A tryptophan sits among the helices at this site on bacterial holo-[acyl-carrier-protein] synthase, with phenylalanines and isoleucines for company. Lysine and arginine side chains add positive charge, and a loop contributes a cysteine and a glutamate. The binder is a 92-residue miniprotein. All structures here are computed, and every verdict on binding is a prediction drawn from the modeled interface, not a measurement.

Target sequence: MRVGCDIIAISRIEKIHSRHGKNFLDKFLNPKEQILIKNPATLAGLWAAKEAASKALGVGICELCSFFDIEISKDEKNAPKLKYSQKITKDFNITQTSLSISHDNGFAIAIVAVV

Starting binder sequence: QLTKSQKKVLSIYKKFKKKVEKDPNLSDKQAAKIIKKLVKALKKAFKGEDAIFVPEYKKGSYEATLFYGDEQHTITIYKKDGKFEFKRESEQ

In silico complex, binder last:
Amino acid sequence: MRVGCDIIAISRIEKIHSRHGKNFLDKFLNPKEQILIKNPATLAGLWAAKEAASKALGVGICELCSFFDIEISKDEKNAPKLKYSQKITKDFNITQTSLSISHDNGFAIAIVAVV
Amino acid sequence: QLTKSQKKVLSIYKKFKKKVEKDPNLSDKQAAKIIKKLVKALKKAFKGEDAIFVPEYKKGSYEATLFYGDEQHTITIYKKDGKFEFKRESEQ
């Protein structure tokens, strides 16, 4: 089992999003993921989730794992789900993924487990 | 007139541009490593500030985007005519 974690101040993400809008979002989220944004905390959670997912592989965001190798969605119960690209799934022998996102006191935290 | 933040970005850009220009046979892996090191240098220069760094890695075009206040800086190492070149774009 491999685990990655990331924490970020919601205000950091909020300030950049308010000033740059879609230009910022397009750098790390596809259109389906952008629909998930309901408030600054949700957006900060998506950032933390992608960072945590890359760390779970032991590499971080780099030439081996880009933001667009990681897709965040919601299941029918509105729980966050994470999927790696087929390239990453194959290269890292991934069989299962789990994602949890929490917000408290101005911070968003995400934890990703990979088997 | 360049802001203090724009001067920081330009200084770091020029430093890494020299590394790219000195190596006529840079590989994609080396180019990606240069962008990774550049992102690290930018993070150090903007430590304690509300800056966000978004790298993107594609074969033949490796970039780092810095968002800081109203500023957007994109630094790219890209392949042109068989050689990697280094460019910077800035918006406000």

In the starting design, the binder's loop residues Ile52 and Val54 lie against target Trp47, while its strand residue Phe67 rests among target Ile16, His20, Phe24 and Lys27. Binder Pro55 and Tyr57 meet the target loop spanning Ile61 to Glu63. Both chains have a Glu63 and a Phe67, so ownership matters. Every change is made in the binder, and each variant is built from and compared with the current lead, initially the starting design.

The first variant combines Phe67Met, Asp70Thr and Glu91Val. Think of it as a downgrade to predicted binding. Met67 keeps the ring's partners and reaches target Asn23, but neutral Thr70 only leans on target Arg19, where aspartate formed a salt bridge. Val91 loses a faint contact with Asn23. Binder Glu63 also loses its salt bridge to target Lys27, although binder Lys36 gains one to target Glu63. Weaker charge pairing along the target's helices may be the cost.

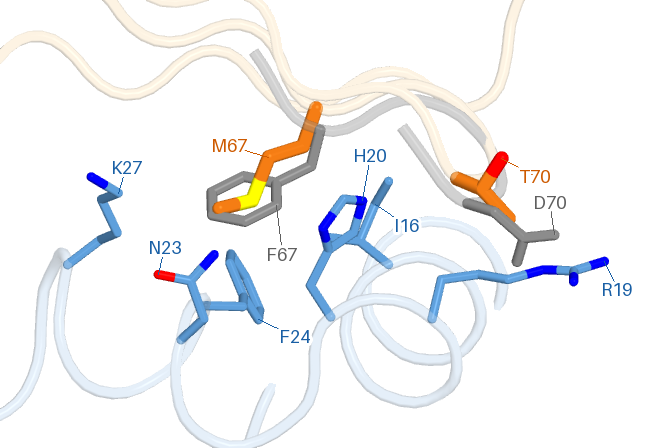
Phe67Met and Asp70Thr near target Ile16, Arg19, His20, Phe24 and Lys27, with old side chains gray, new ones orange and target residues blue. The close-ups each come from a single predicted structure, whose polar contacts are dashed; only those that persist from model to model count as bonds in the text.

Owing to Ile52Ala, Phe67Tyr and Glu71Asn, the modeled complex weakens. Ile52 fills space between target Ile16, Phe24 and Trp47, which alanine scarcely reaches. Tyr67 keeps the ring contacts and adds a hydrogen bond to target Asn23, while position 71 stays peripheral. Lost hydrophobic burial at position 52 is a plausible cause.

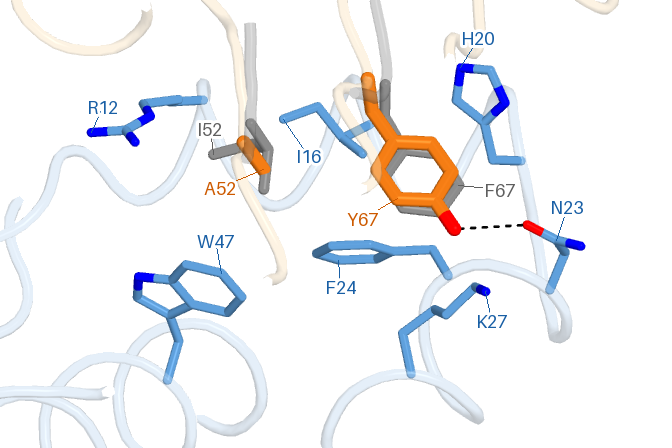
Phe67Tyr and Ile52Ala beside target Ile16, Asn23, Phe24 and Trp47.

The binder bearing Asp50Trp, Val54Ile and Tyr57Arg is predicted to hold the target less well than the current lead. Trp50 lies against target Arg12 and Lys15 but gives up the salt bridge to Lys15. Ile54 extends to target Phe24. Arg57 hydrogen-bonds to the backbone of target Glu63 but leaves Cys62. The new contacts apparently fail to repay the losses.

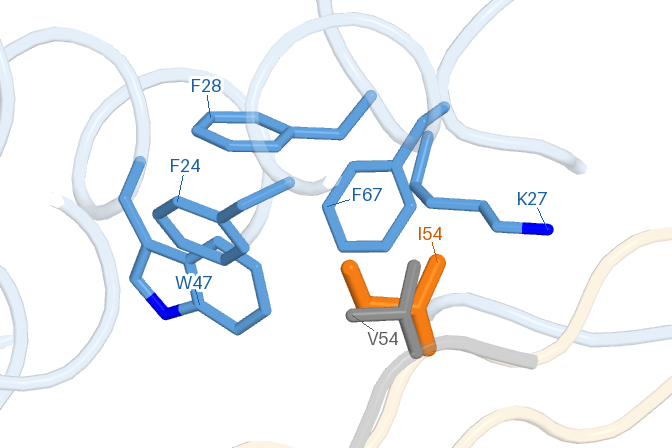
Val54Ile among target Phe24, Lys27, Trp47 and Phe67.

Think of Ile52Tyr, Pro55Phe and Tyr57Met as a large downgrade to predicted binding. Tyr52 hydrogen-bonds to target Arg12 but abandons Phe24 and Trp47, and binder Ala51 loses its backbone hydrogen bond to Arg12. Phe55 picks up target Cys62 as Met57 releases it. Tyrosine seems a poor fit for the space isoleucine occupies, and replacing proline may also loosen the binder's loop.

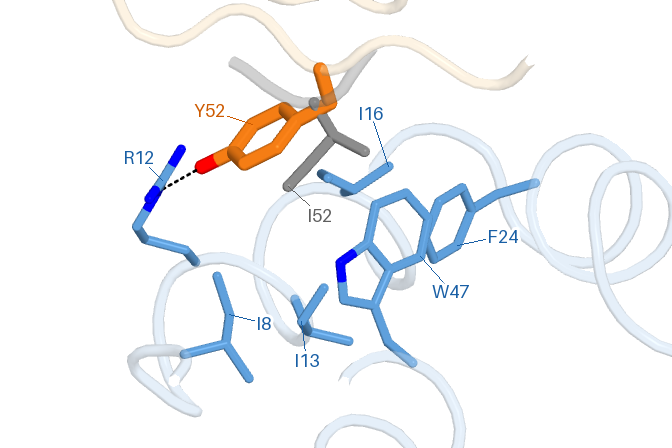
Ile52Tyr near target Arg12, Ile16, Phe24 and Trp47.

Owing to Asp50Ser, Phe67Tyr and Glu71Lys, the complex is expected to weaken. Ser50 cannot form the salt bridge to target Lys15, and binder Asp70 loses its bridge to target Arg19. Tyr67 keeps the ring's usual partners, and Lys71 only grazes target His20. Removing acids and adding a base probably suits this positively charged flank poorly.

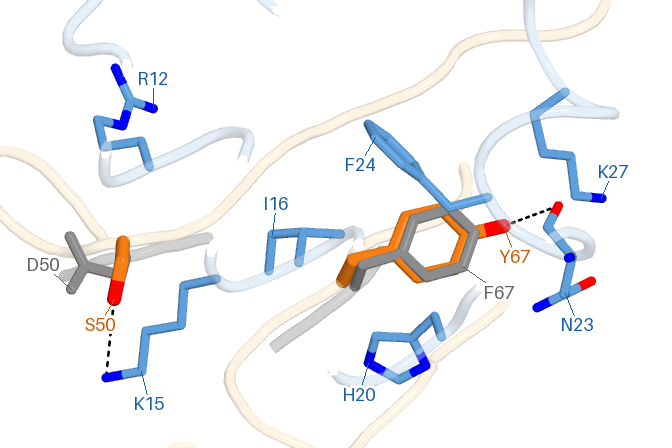
Phe67Tyr and Asp50Ser near target Arg12, Lys15, His20 and Phe24.

The binder bearing Lys36Ser and Glu91Leu is predicted to grip the target better than the current lead. Lys36, in the binder's second helix, only brushed target Cys62 and Glu63. The short serine hydrogen-bonds to Glu63, including its backbone. Binder Tyr57 gains target Ser66 and Pro55 gains target Phe67, while Ala32 slips away from target Glu63. Leu91 has no lasting contact, so serine is the likelier contributor. Both changes are carried forward.

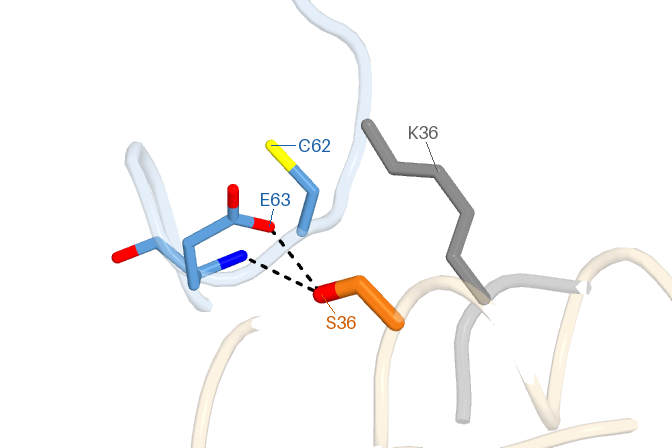
Lys36Ser beside target Cys62 and Glu63.

Think of Lys33Arg, Val54Ala and Glu56Val as an upgrade to predicted binding. Arg33 rests against target Glu63, as lysine did. Ala54 retains target Lys27 and Trp47, although both it and Pro55 lose target Phe67. Val56, on the first strand, now lies against target Lys27, whereas glutamate only skimmed target Phe68. A smaller residue at 54 may let this segment settle around the lysine, though no change is isolated. This variant becomes the current lead.

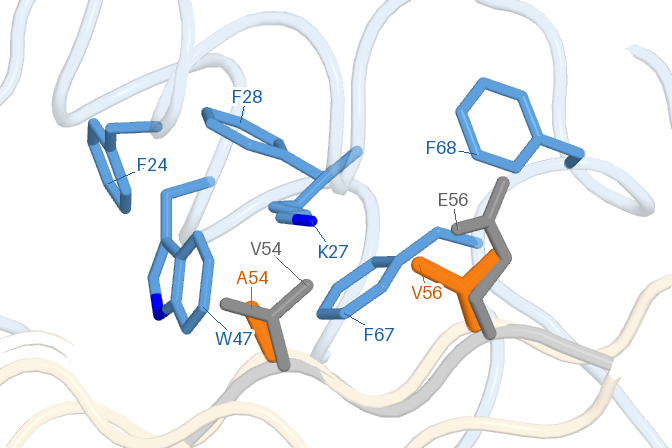
Val54Ala and Glu56Val near target Lys27, Trp47, Phe67 and Phe68.

With Ser27Thr and Tyr57Phe, the modeled complex holds about as before. Phe57 meets target Cys62, Glu63 and Ser66 just as tyrosine does, suggesting that the hydroxyl adds little. Binder position 27 stays clear of the target. Neither change is kept.

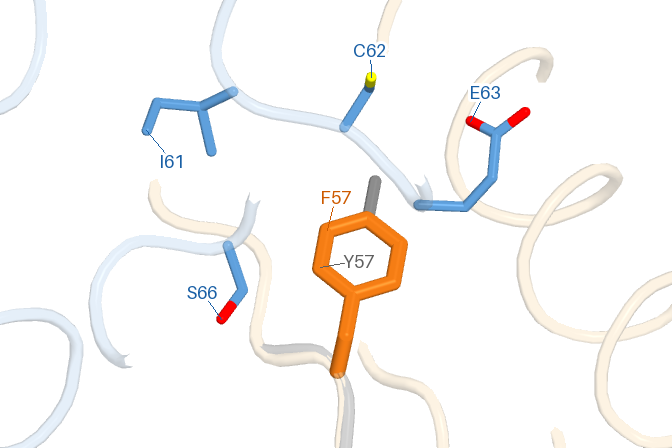
Tyr57Phe beside target Cys62, Glu63 and Ser66.

The binder bearing Gln1Ser, Phe53Ile and Tyr57Phe is expected to bind about as well as the current lead. Phe57 again preserves the ring's contacts, position 53 only skirts target Trp47, and position 1 is off the interface. Binder Arg33 gains a salt bridge to target Glu63, and Ile52 adds target Arg12 and Phe24. The contacts do not explain why these gains bring no benefit, and the lead stays.

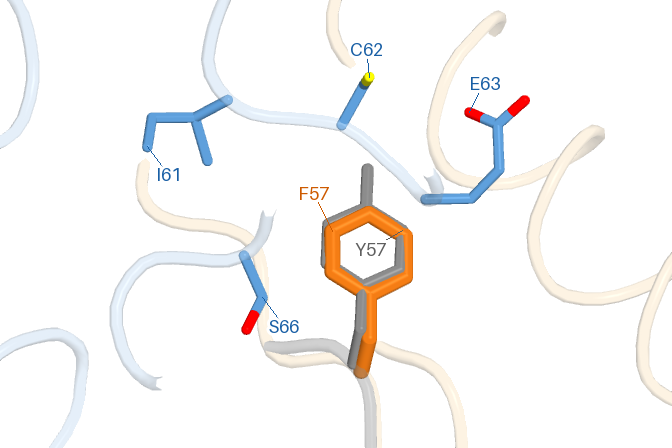
Tyr57Phe with target Ile61, Cys62, Glu63 and Ser66.

Think of Tyr57Phe with Leu66Val as neutral for predicted binding. Binder position 66 engages the target with neither side chain, and Ala54 drifts from target Trp47 at no evident cost. Phe57 once more matches tyrosine's contacts, so either ring appears to serve. The lead is unchanged.

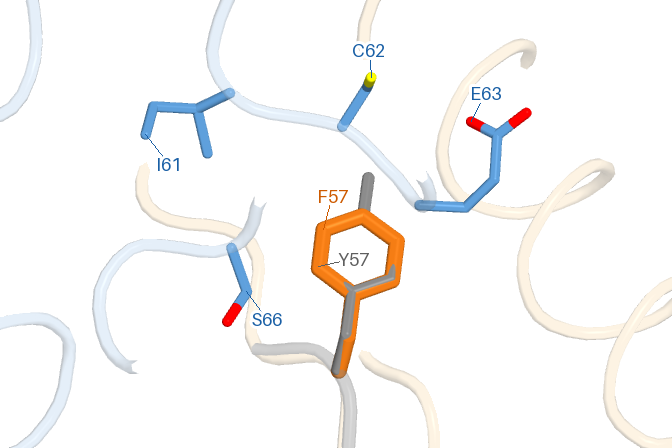
Tyr57Phe near target residues Ile61 to Glu63 and Ser66.

Owing to Pro55Tyr, Tyr57His and Phe67Met, the modeled complex weakens sharply. Tyr55 leaves target Ile61 for Cys62 and Glu63, which the smaller, more polar His57 no longer holds. Met67 keeps its neighbors, but binder Ala54 and Val56 lose target Lys27 and shift toward target Phe67 and Phe68. Ala54 also leaves Trp47. The pattern suggests that the binder's loop has been pulled out of position.

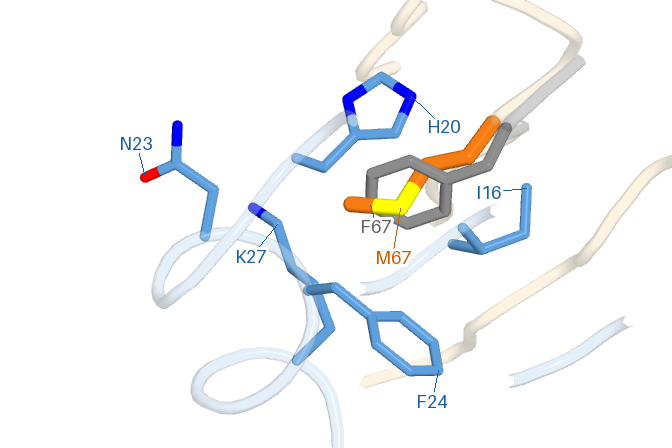
Phe67Met among target Ile16, His20, Phe24 and Lys27.

The binder bearing Ala54Phe and Thr65Tyr is predicted to bind far less well than the current lead. Phe54 adds target Phe24 and Phe67, Tyr65 keeps threonine's contact with target Lys27, and new polar contacts appear elsewhere. Yet binder Val56 loses Lys27, and binder Glu63 loses its salt bridge to it. The added rings probably crowd the lysine, so a broader contact surface need not mean a better fit.

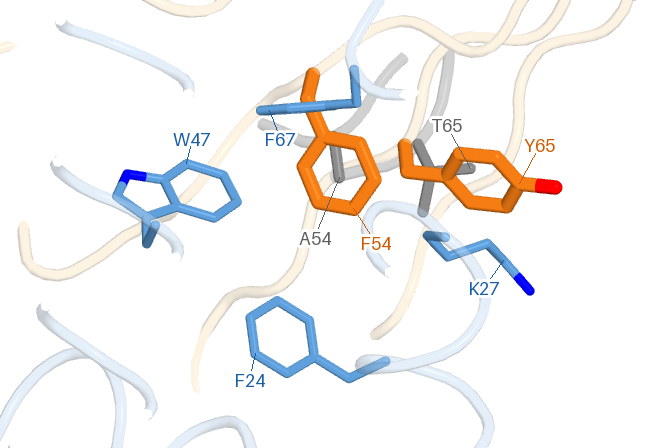
Ala54Phe and Thr65Tyr near target Phe24, Lys27, Trp47 and Phe67.

Think of Tyr57Pro, Glu63Gln and Phe67Gln as a severe downgrade to predicted binding. The variant cannot be placed reliably on the target, so its contacts are unknown. Chemically, it removes the ring facing target Cys62, the charge paired with target Lys27 and the ring beside target Phe24. Proline may also disrupt the binder's first strand.

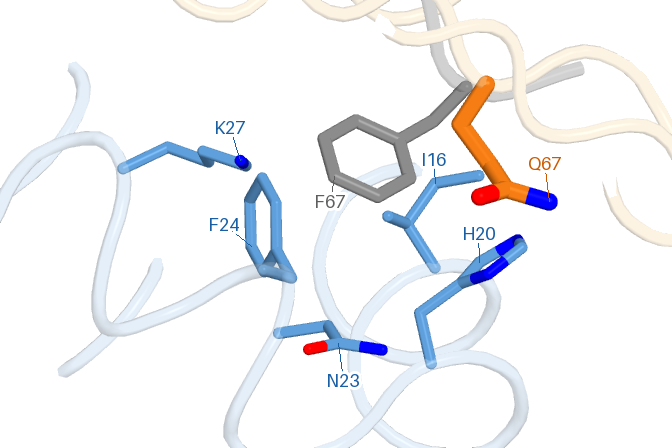
Phe67Gln, with the variant laid onto the earlier design's pose, near target Ile16, His20, Phe24 and Lys27.

Owing to Tyr57Arg and Asp70Glu, the complex is expected to weaken greatly. Glu70 preserves the salt bridge to target Arg19, but Arg57 loses target Cys62 and only grazes Glu63 and Ser66. Binder Ala54 also leaves target Trp47. Loss of the ring is the likelier cause: despite the acid nearby, this target loop seems to prefer a flat aromatic partner to a flexible cation.

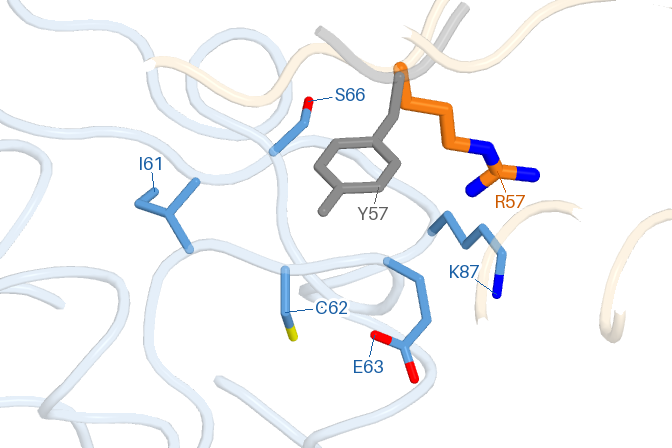
Tyr57Arg near target Cys62, Glu63, Ser66 and Lys87.

The binder bearing Lys14Glu and Lys80Glu is predicted to bind about as well as the current lead. Both positions, on the first helix and third strand, lie off the interface, which probably explains why reversing their charges matters so little. The changes are not kept.

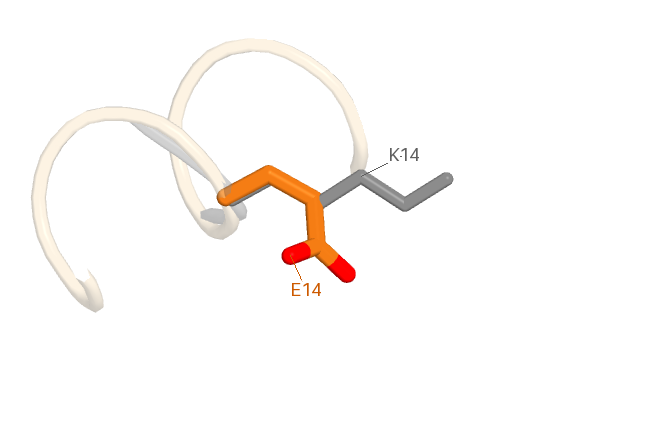
Lys14Glu, with no target residue close enough to be drawn.

Think of Arg33Lys and Val56Gln as neutral for predicted binding. Lys33 makes only light contact with target Glu63, while Gln56 keeps valine's contact with target Lys27 and hydrogen-bonds to its backbone. Position 56 apparently need not be hydrophobic, though a gain there could mask a loss at 33. The lead stands.

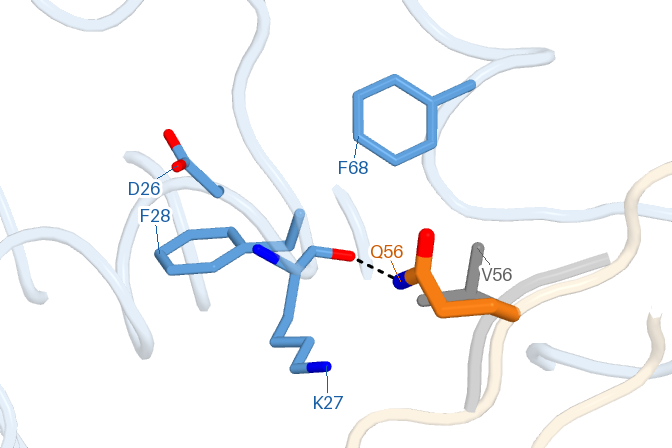
Val56Gln beside target Asp26, Lys27 and Phe68.

Owing to Asp50Ser, Ala54Arg and Gly69Leu, the predicted complex weakens drastically, and no trustworthy arrangement of the chains emerges. In the lead, Asp50 pairs with target Arg12, Ala54 sits beside target Lys27 and Trp47, and the Gly69 backbone hydrogen-bonds to target His20. Serine removes the charge, arginine would bring bulk and positive charge beside a lysine, and leucine may strain the loop. Any of these could contribute.

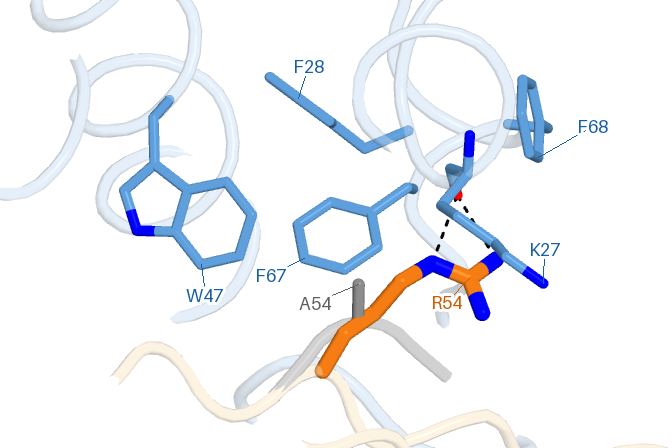
Ala54Arg near target Lys27, Trp47 and Phe67.

The binder bearing Ser36Ala and Val56Ile is expected to hold the target less well than the current lead. Ile56 keeps target Lys27 and adds Phe68, but Ala36 has no hydroxyl, and the hydrogen bonds to target Glu63 disappear. This supports the inference that serine helps through its hydroxyl as well as its small size.

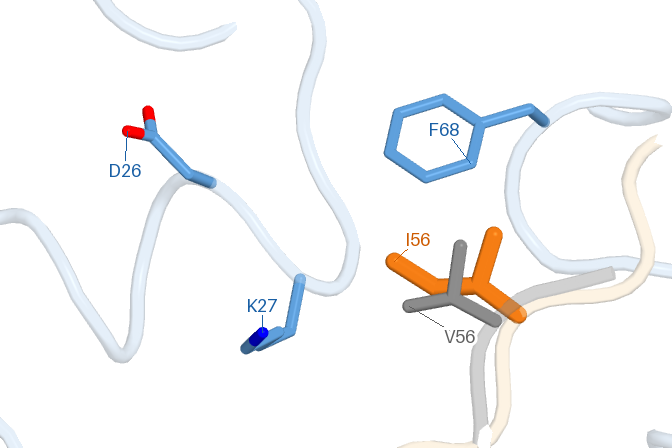
Val56Ile near target Asp26, Lys27 and Phe68.

The best design overall is therefore the current lead, carrying Lys33Arg, Lys36Ser, Val54Ala, Glu56Val and Glu91Leu. Its interface is modeled with confidence, and its predicted binding is far better than that of the starting design.

Final binder sequence: QLTKSQKKVLSIYKKFKKKVEKDPNLSDKQAARIISKLVKALKKAFKGEDAIFAPVYKKGSYEATLFYGDEQHTITIYKKDGKFEFKRESLQ

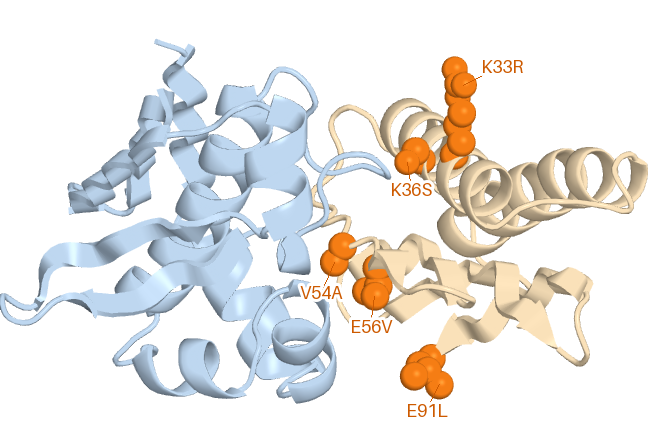
The whole final complex, with the target pale blue, the binder pale orange and side chains that differ from the start shown as orange spheres.

Although the changes were always tested in groups, the predictions favor a consistent arrangement. The target's hydrophobic patch, formed by Ile16, Phe24 and Trp47, suits isoleucine at binder position 52 and phenylalanine at 67. Target Lys27 is best met by a small alanine at 54, valine or glutamine at 56, threonine at 65 and glutamate at 63. The target loop around Cys62 and Glu63 favors tyrosine or phenylalanine at binder position 57 and a hydrogen-bonding serine at 36, with proline at 55 against target Ile61. Acids at 50 and 70 complement the target's Arg12, Lys15 and Arg19, while the backbones of binder Ala51 and Gly69 bond to target Arg12 and His20. The predictions argue against bulky residues at 54, 55 and 65, a much smaller or larger residue at 52, loss of the tyrosine or phenylalanine ring at 57, and removal of the acids that pair with the target's positive charges.